Biochemist: Which surface of the target, a bacterial YigZ family protein, does this minibinder cover?

Structural biologist: A stretch running from a helix across neighbouring strands and loops, with exposed hydrophobic side chains, backbone groups and scattered charges. All structures and binding effects here are model predictions, and experiments might disagree.

Biochemist: The target is: MTVTLAAPASHEEIIRKSRFIAHAAPVRSEADTLAFFESVADPTANHNCWAWRLDHRVRFNDDGEPGGTAGRPILSVIEGRELDGVMVVVTRWFGGIKLGAGGLVRAYSGSAAKCLDGAELVRKHTMATCVIAAGFEHAAALHALLEKAQATHIKEHYSADGVELGFKVRADWVPRLETVVRDTCRGQARFSHDTDG

The starting binder is: DDEEEREDLLFEKMTYKEKVKENYYRMGGMFLGNEDQEEFKREVDRVLENNDDEEEIRRELQRVFRRFAERLARRERRRRDDF

Call the best design so far the parent. The first mutant is p.Asp1Tyr+p.Glu4Gln+p.Arg26Leu+p.Leu72Gly. Binder Asp1 grazes target Lys98, Glu4 rests on Pro66 and Leu72 on Ala31, while Arg26 pairs with Asp63 and hydrogen-bonds to the Asn46 backbone. Which binds more tightly, mutant or parent?

Structural biologist: The parent, by a large predicted margin. Gln4 adds a hydrogen bond to the target's Gly64 backbone, but Tyr1 and Gly72 make no lasting contact, and Leu26 cannot reproduce arginine's polar bonds. That loss may matter, as may glycine weakening a helix; the swaps cannot be separated.

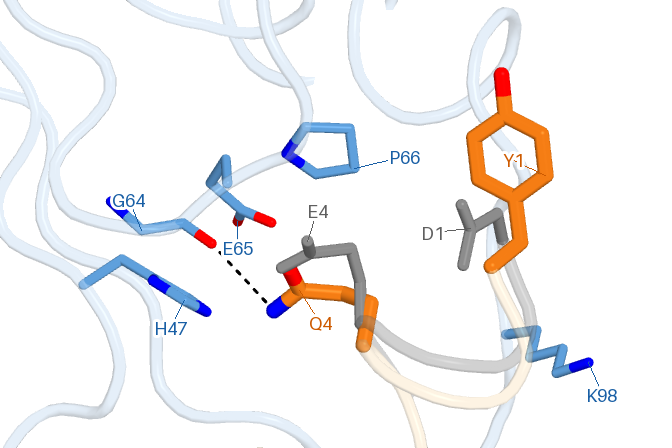
Binder swaps p.Glu4Gln and p.Asp1Tyr with target Gly64, Pro66 and Lys98, old side chains in gray, new in orange and target residues in blue. The close-ups each come from a single predicted structure, whose polar contacts are dashed; a bond that most other predictions lack is treated as absent in the text.

Biochemist: Consider p.Glu5Gln+p.Asp8Arg+p.Glu12His+p.Leu72Glu. Binder Glu5 lies against target Phe94 and Lys98, Asp8 bonds to Asn46, His47 and Arg92, Glu12 to Asn46, and Leu72 touches Ala31. What happens to binding?

Structural biologist: It is predicted to weaken. Arg8 loses those bonds and puts positive charge beside target Arg92, a plausible cause, though the other three positions also lose contact.

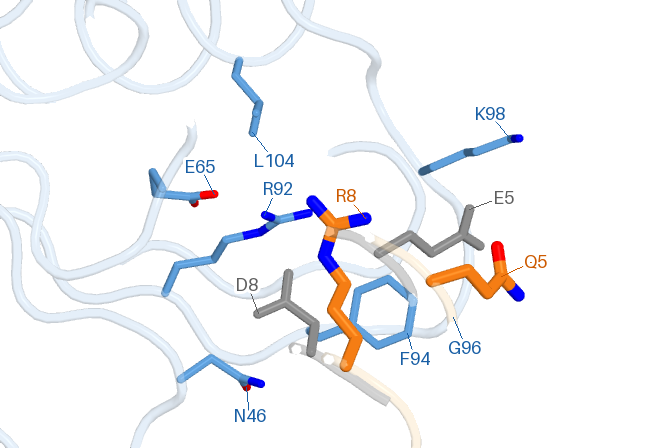
Binder swaps p.Asp8Arg and p.Glu5Gln with target Asn46, Arg92, Phe94 and Lys98.

Biochemist: Met27, in the binder's second helix, sits on target Phe37. Does p.Met27Phe strengthen binding?

Structural biologist: Yes, in the prediction, and this becomes the parent. Phe27 keeps Phe37 and also reaches target Pro43 and Asn48, so the broad ring probably fills this largely nonpolar patch better. Binder Arg66 gains a salt bridge to target Glu38, though both earlier mutants have that too.

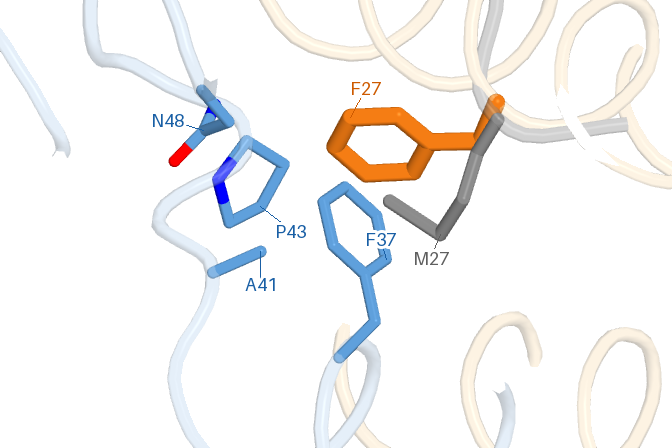
Binder swap p.Met27Phe with target Phe37, Pro43 and Asn48.

Biochemist: Suppose that ring on target Phe37, Pro43 and Asn48 is replaced, through p.Phe27Lys. Which way would binding move?

Structural biologist: Downward, the prediction says. Lys27 still touches Phe37 and pairs with target Glu38, but binder Gln62 and Arg66 lose their bonds to that glutamate. The new charge pair apparently cannot repay the lost packing.

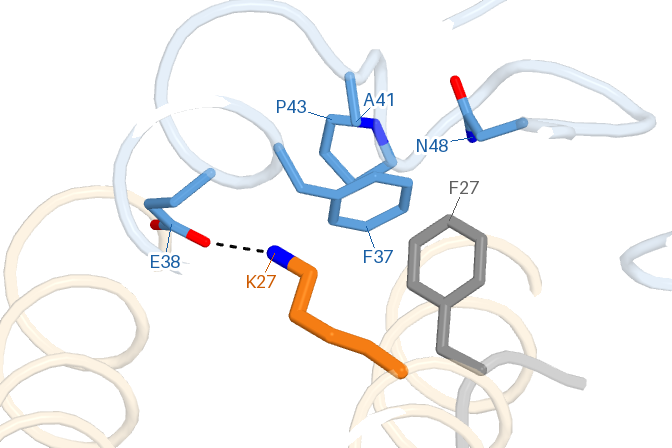
Binder swap p.Phe27Lys with target Phe37, Glu38 and Pro43.

Biochemist: Take p.Asp8Met+p.Glu12Leu+p.Val20Phe+p.Arg26His. Binder Asp8 and Arg26 hold their polar networks around target Asn46, Glu12 brushes Asn46 and Phe94, and Val20 skims Pro43 and Thr44. Is binding raised, lowered or preserved?

Structural biologist: Predicted binding falls sharply, and no reliable binding arrangement emerges. New contacts are therefore unknown, but removing both charged anchors at once is a reasonable suspect.

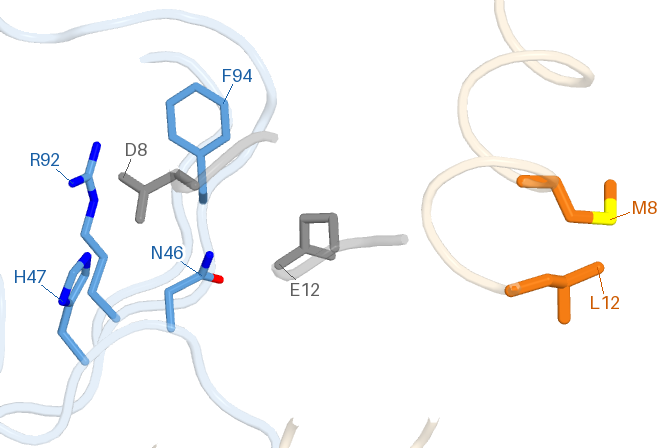
Binder swaps p.Asp8Met and p.Glu12Leu, superimposed on the parent's pose, with target Asn46, His47, Arg92 and Phe94.

Biochemist: Binder Tyr24 leans on target Pro43. Which holds tighter, p.Tyr24Val or the parent?

Structural biologist: The parent is predicted to. Val24 hardly reaches the proline, and binder Arg26, Gln62 and Arg66 each lose a polar bond. Aromatic rings stack well on proline, and valine is probably too short to substitute.

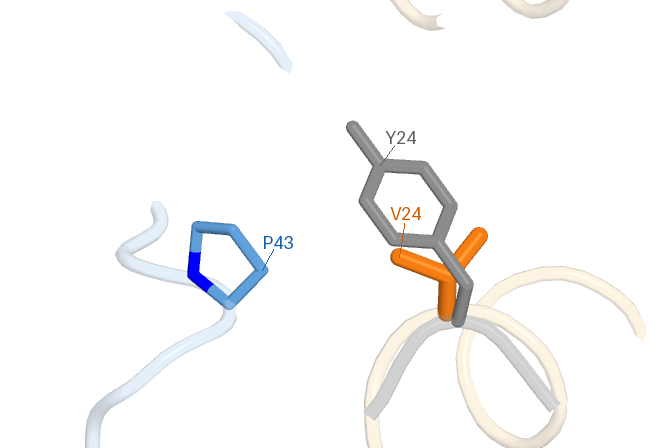
Binder swap p.Tyr24Val with target Pro43.

Biochemist: Binder Phe31 nestles against target Leu34, Phe37 and Trp50. What consequence does p.Phe31Met have?

Structural biologist: Essentially none is predicted, and the parent stays. Met31 retains only Leu34, so the contacts do not explain this tolerance; remaining hydrophobic may suffice.

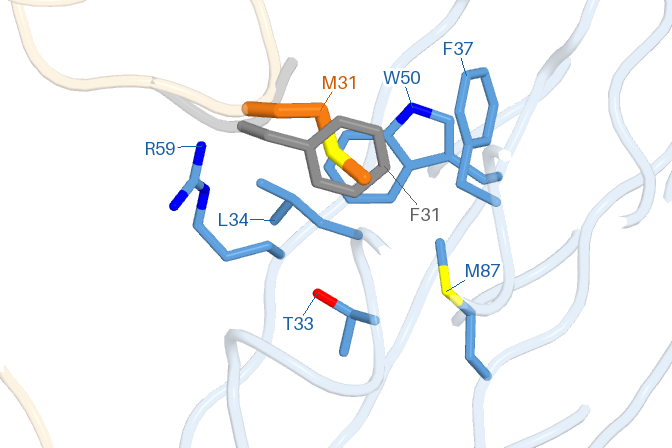
Binder swap p.Phe31Met, with the parent superimposed on the new pose, near target Leu34, Phe37 and Trp50.

Biochemist: Glu4, in the binder's first helix, touches target Pro66. Does p.Glu4Trp bring stronger binding?

Structural biologist: No, predicted binding roughly matches the parent's, so it is not kept. Trp4 extends to target Gly100 and Leu104, but extra contact at this edge seems to count for little.

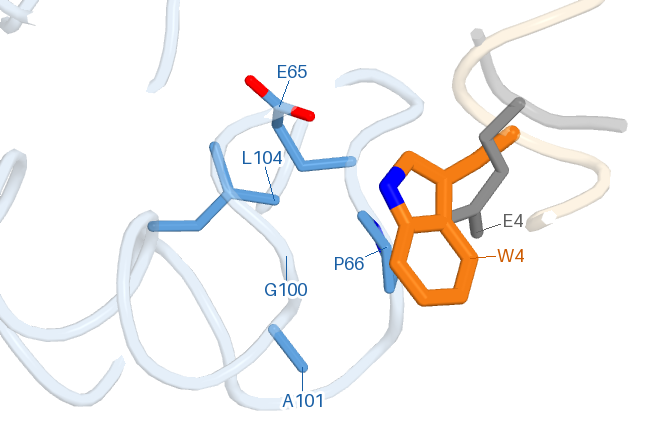
Binder swap p.Glu4Trp with target Pro66, Gly100 and Leu104.

Biochemist: Imagine the parent acquires p.Glu5Asp+p.Phe11Tyr+p.Val20Ala+p.Arg80Met. Binder Glu5 contacts target Phe94 and Lys98, Phe11 covers Thr44 through Asn46, Val20 skims Pro43 and Thr44, and Arg80 has no stable partner. Where does binding go?

Structural biologist: Steeply down, by prediction. Asp5 pairs with target Lys98 and Tyr11 hydrogen-bonds to the backbone from Pro43 to Ala45, while Ala20 and Met80 make only glancing contact. However, binder Asp8 and Arg26 both lose backbone hydrogen bonds with Asn46. The new bonds may displace better ones, though no single swap can be blamed.

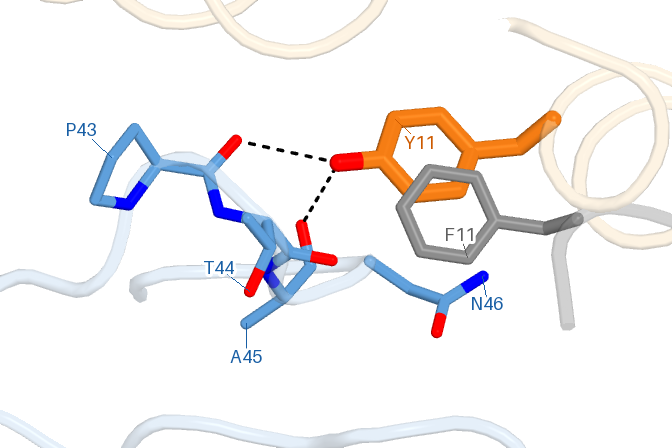
Binder swap p.Phe11Tyr with target Pro43, Thr44, Ala45 and Asn46.

Biochemist: Ala69, in the binder's fourth helix, meets target Leu34. Does p.Ala69Asn raise, lower or preserve binding?

Structural biologist: It preserves predicted binding and is set aside. Asn69 keeps Leu34 and hydrogen-bonds to the target's Ala31 backbone, perhaps merely replacing bonds to water.

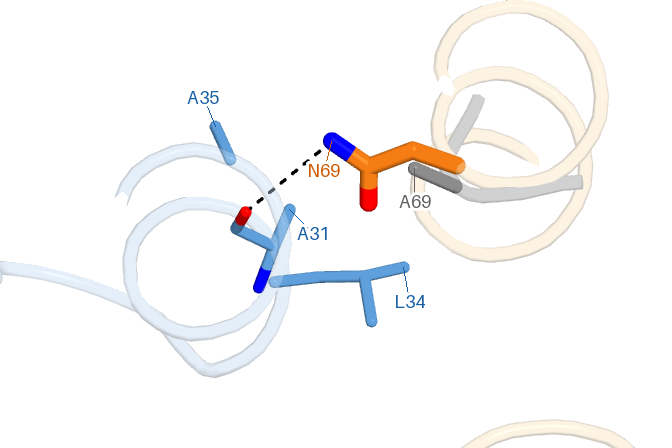
Binder swap p.Ala69Asn with target Ala31 and Leu34.

Biochemist: Back to binder Glu4 on target Pro66. Which is tighter, p.Glu4Met or the parent?

Structural biologist: Neither; the predictions look equivalent. Met4 rests on the same proline, suggesting that this contact needs no charge. Glutamate stays.

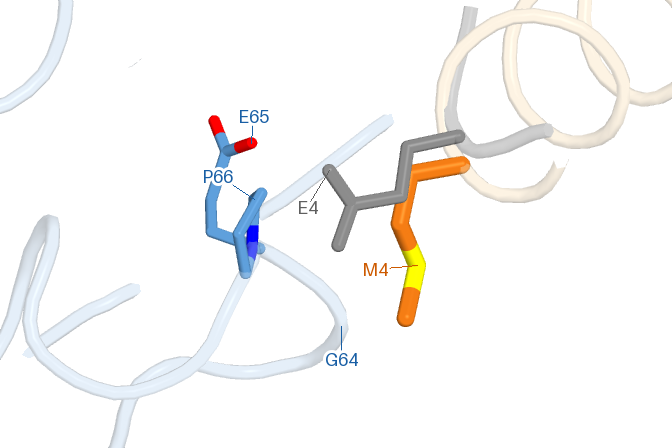
Binder swap p.Glu4Met with target Pro66.

Biochemist: Now p.Arg6Glu+p.Leu9Glu+p.Gln62Lys+p.Ala73Leu. Binder Arg6 has no regular partner, Leu9 lies on target Phe94, Gln62 hydrogen-bonds to Glu38, and Ala73 just grazes Ala31. What is the effect?

Structural biologist: Predicted binding strengthens, and all four pass into the new parent. Glu6 pairs with target Lys98, Glu9 still lies on Phe94, Lys62 bonds to Glu38's carboxylate and backbone, and Leu73 covers Glu30, Ala31 and Leu34. Binder Glu5 also leaves Phe94 for Arg92 and the Leu99 and Gly100 backbone. Better charge matching and packing could both contribute.

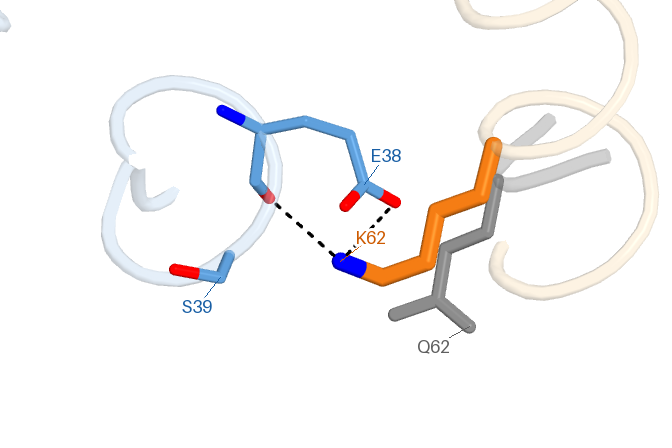
Binder swap p.Gln62Lys with target Glu38 and Ser39.

Biochemist: In this parent, Glu4 still touches target Pro66. Does p.Glu4Trp improve binding here?

Structural biologist: No, the prediction is about level, and the parent stands. Trp4 again reaches target Gly100 and Leu104, while binder Glu5 and Glu6 lose their salt bridges, possibly offsetting any gain.

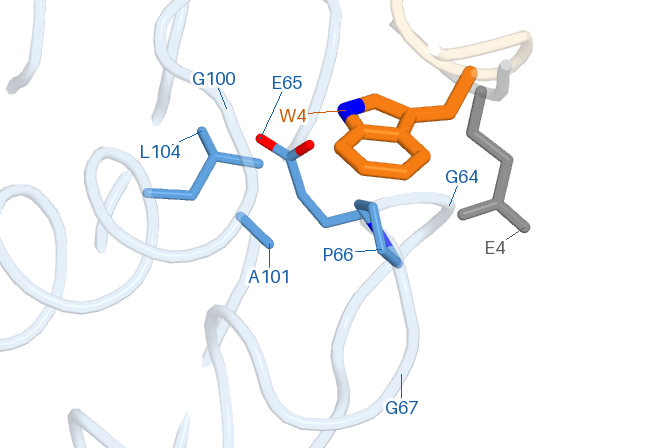
Binder swap p.Glu4Trp with target Pro66, Gly100 and Leu104.

Biochemist: Binder Glu12 now only brushes target Phe94. With p.Glu12Lys, which way would binding move?

Structural biologist: Probably nowhere; the prediction stays flat, so Glu12 remains. Lys12 lies against Phe94, and tolerating either charge suggests a peripheral position.

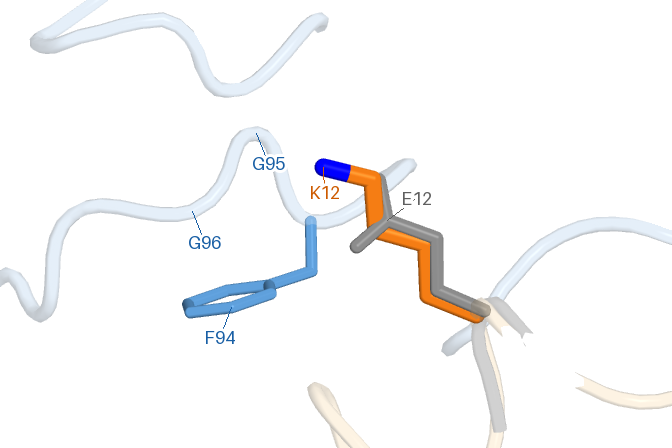
Binder swap p.Glu12Lys with target Phe94.

Biochemist: Binder Glu6 forms a salt bridge with target Lys98. Does p.Glu6Val raise, lower or preserve binding?

Structural biologist: It preserves it, as modelled, without displacing the parent. Val6 makes no lasting contact, so that bridge seems dispensable, perhaps because water screens it.

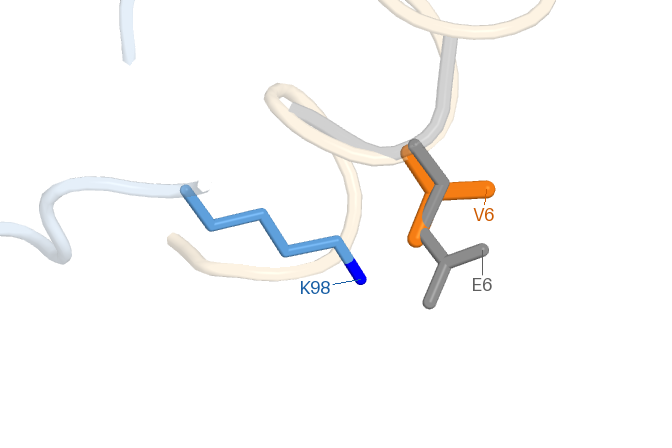
Binder swap p.Glu6Val with target Lys98.

Biochemist: Binder Leu73 spans target Glu30, Ala31 and Leu34. How does p.Leu73Val compare with the parent?

Structural biologist: They are predicted to bind about equally, and leucine stays. Val73 touches only Ala31, so leucine's longer reach appears unnecessary.

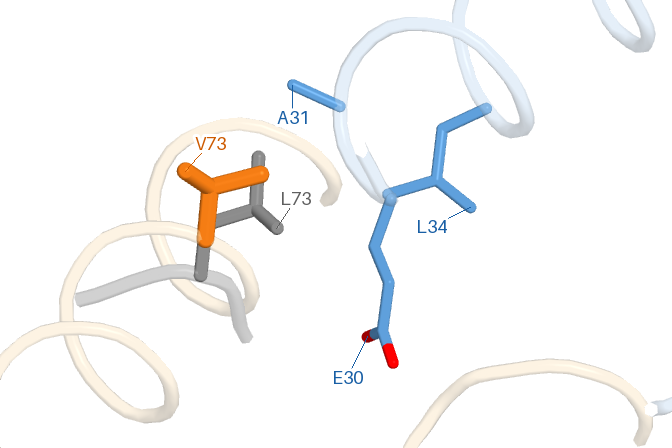
Binder swap p.Leu73Val with target Glu30, Ala31 and Leu34.

Biochemist: Binder Glu9 lies on target Phe94. What does p.Glu9Gln do to binding?

Structural biologist: Predicted binding is essentially unchanged, as is the parent. Gln9 packs similarly, suggesting the charge is optional. Binder Glu6 loses its bridge to target Lys98, again without evident cost.

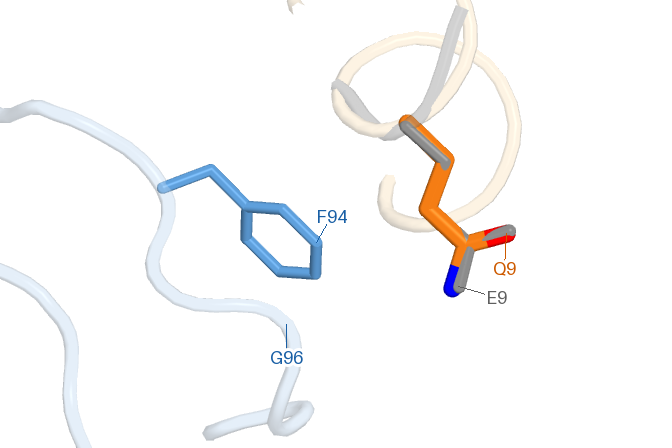
Binder swap p.Glu9Gln with target Phe94 and Gly96.

Biochemist: Which design is best overall?

Structural biologist: The one carrying p.Arg6Glu+p.Leu9Glu+p.Met27Phe+p.Gln62Lys+p.Ala73Leu. It has a confidently modelled interface and is predicted to bind far better than the start.

Its sequence is: DDEEEEEDELFEKMTYKEKVKENYYRFGGMFLGNEDQEEFKREVDRVLENNDDEEEIRRELKRVFRRFAERLLRRERRRRDDF

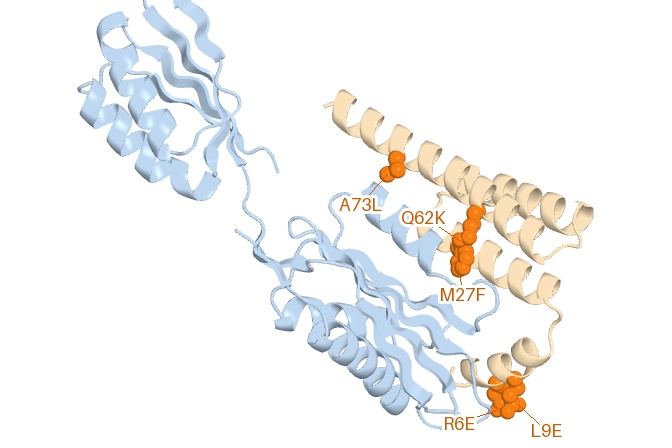
The final complex, with the target pale blue, the binder pale orange and side chains differing from the start as orange spheres.

Biochemist: So what does this target want from a binder?

Structural biologist: The predictions favor aromatic rings at binder positions 24 and 27, covering target Pro43 and Phe37, beside a hydrophobic residue at 31. They also favor keeping Asp8 against target Asn46, His47 and Arg92, and Arg26 against Asp63 and the Asn46 backbone, although that evidence comes from combined swaps, as does the case for keeping Glu5 and Phe11.

Lys62 facing target Glu38 is a plausible contributor, never tested alone. Binder positions 4, 6, 9, 12, 69 and 73 tolerate the single alternatives tried. The predictions argue against lysine at 27, shrinking 24, and adding contacts at the expense of the bonds around target Asn46.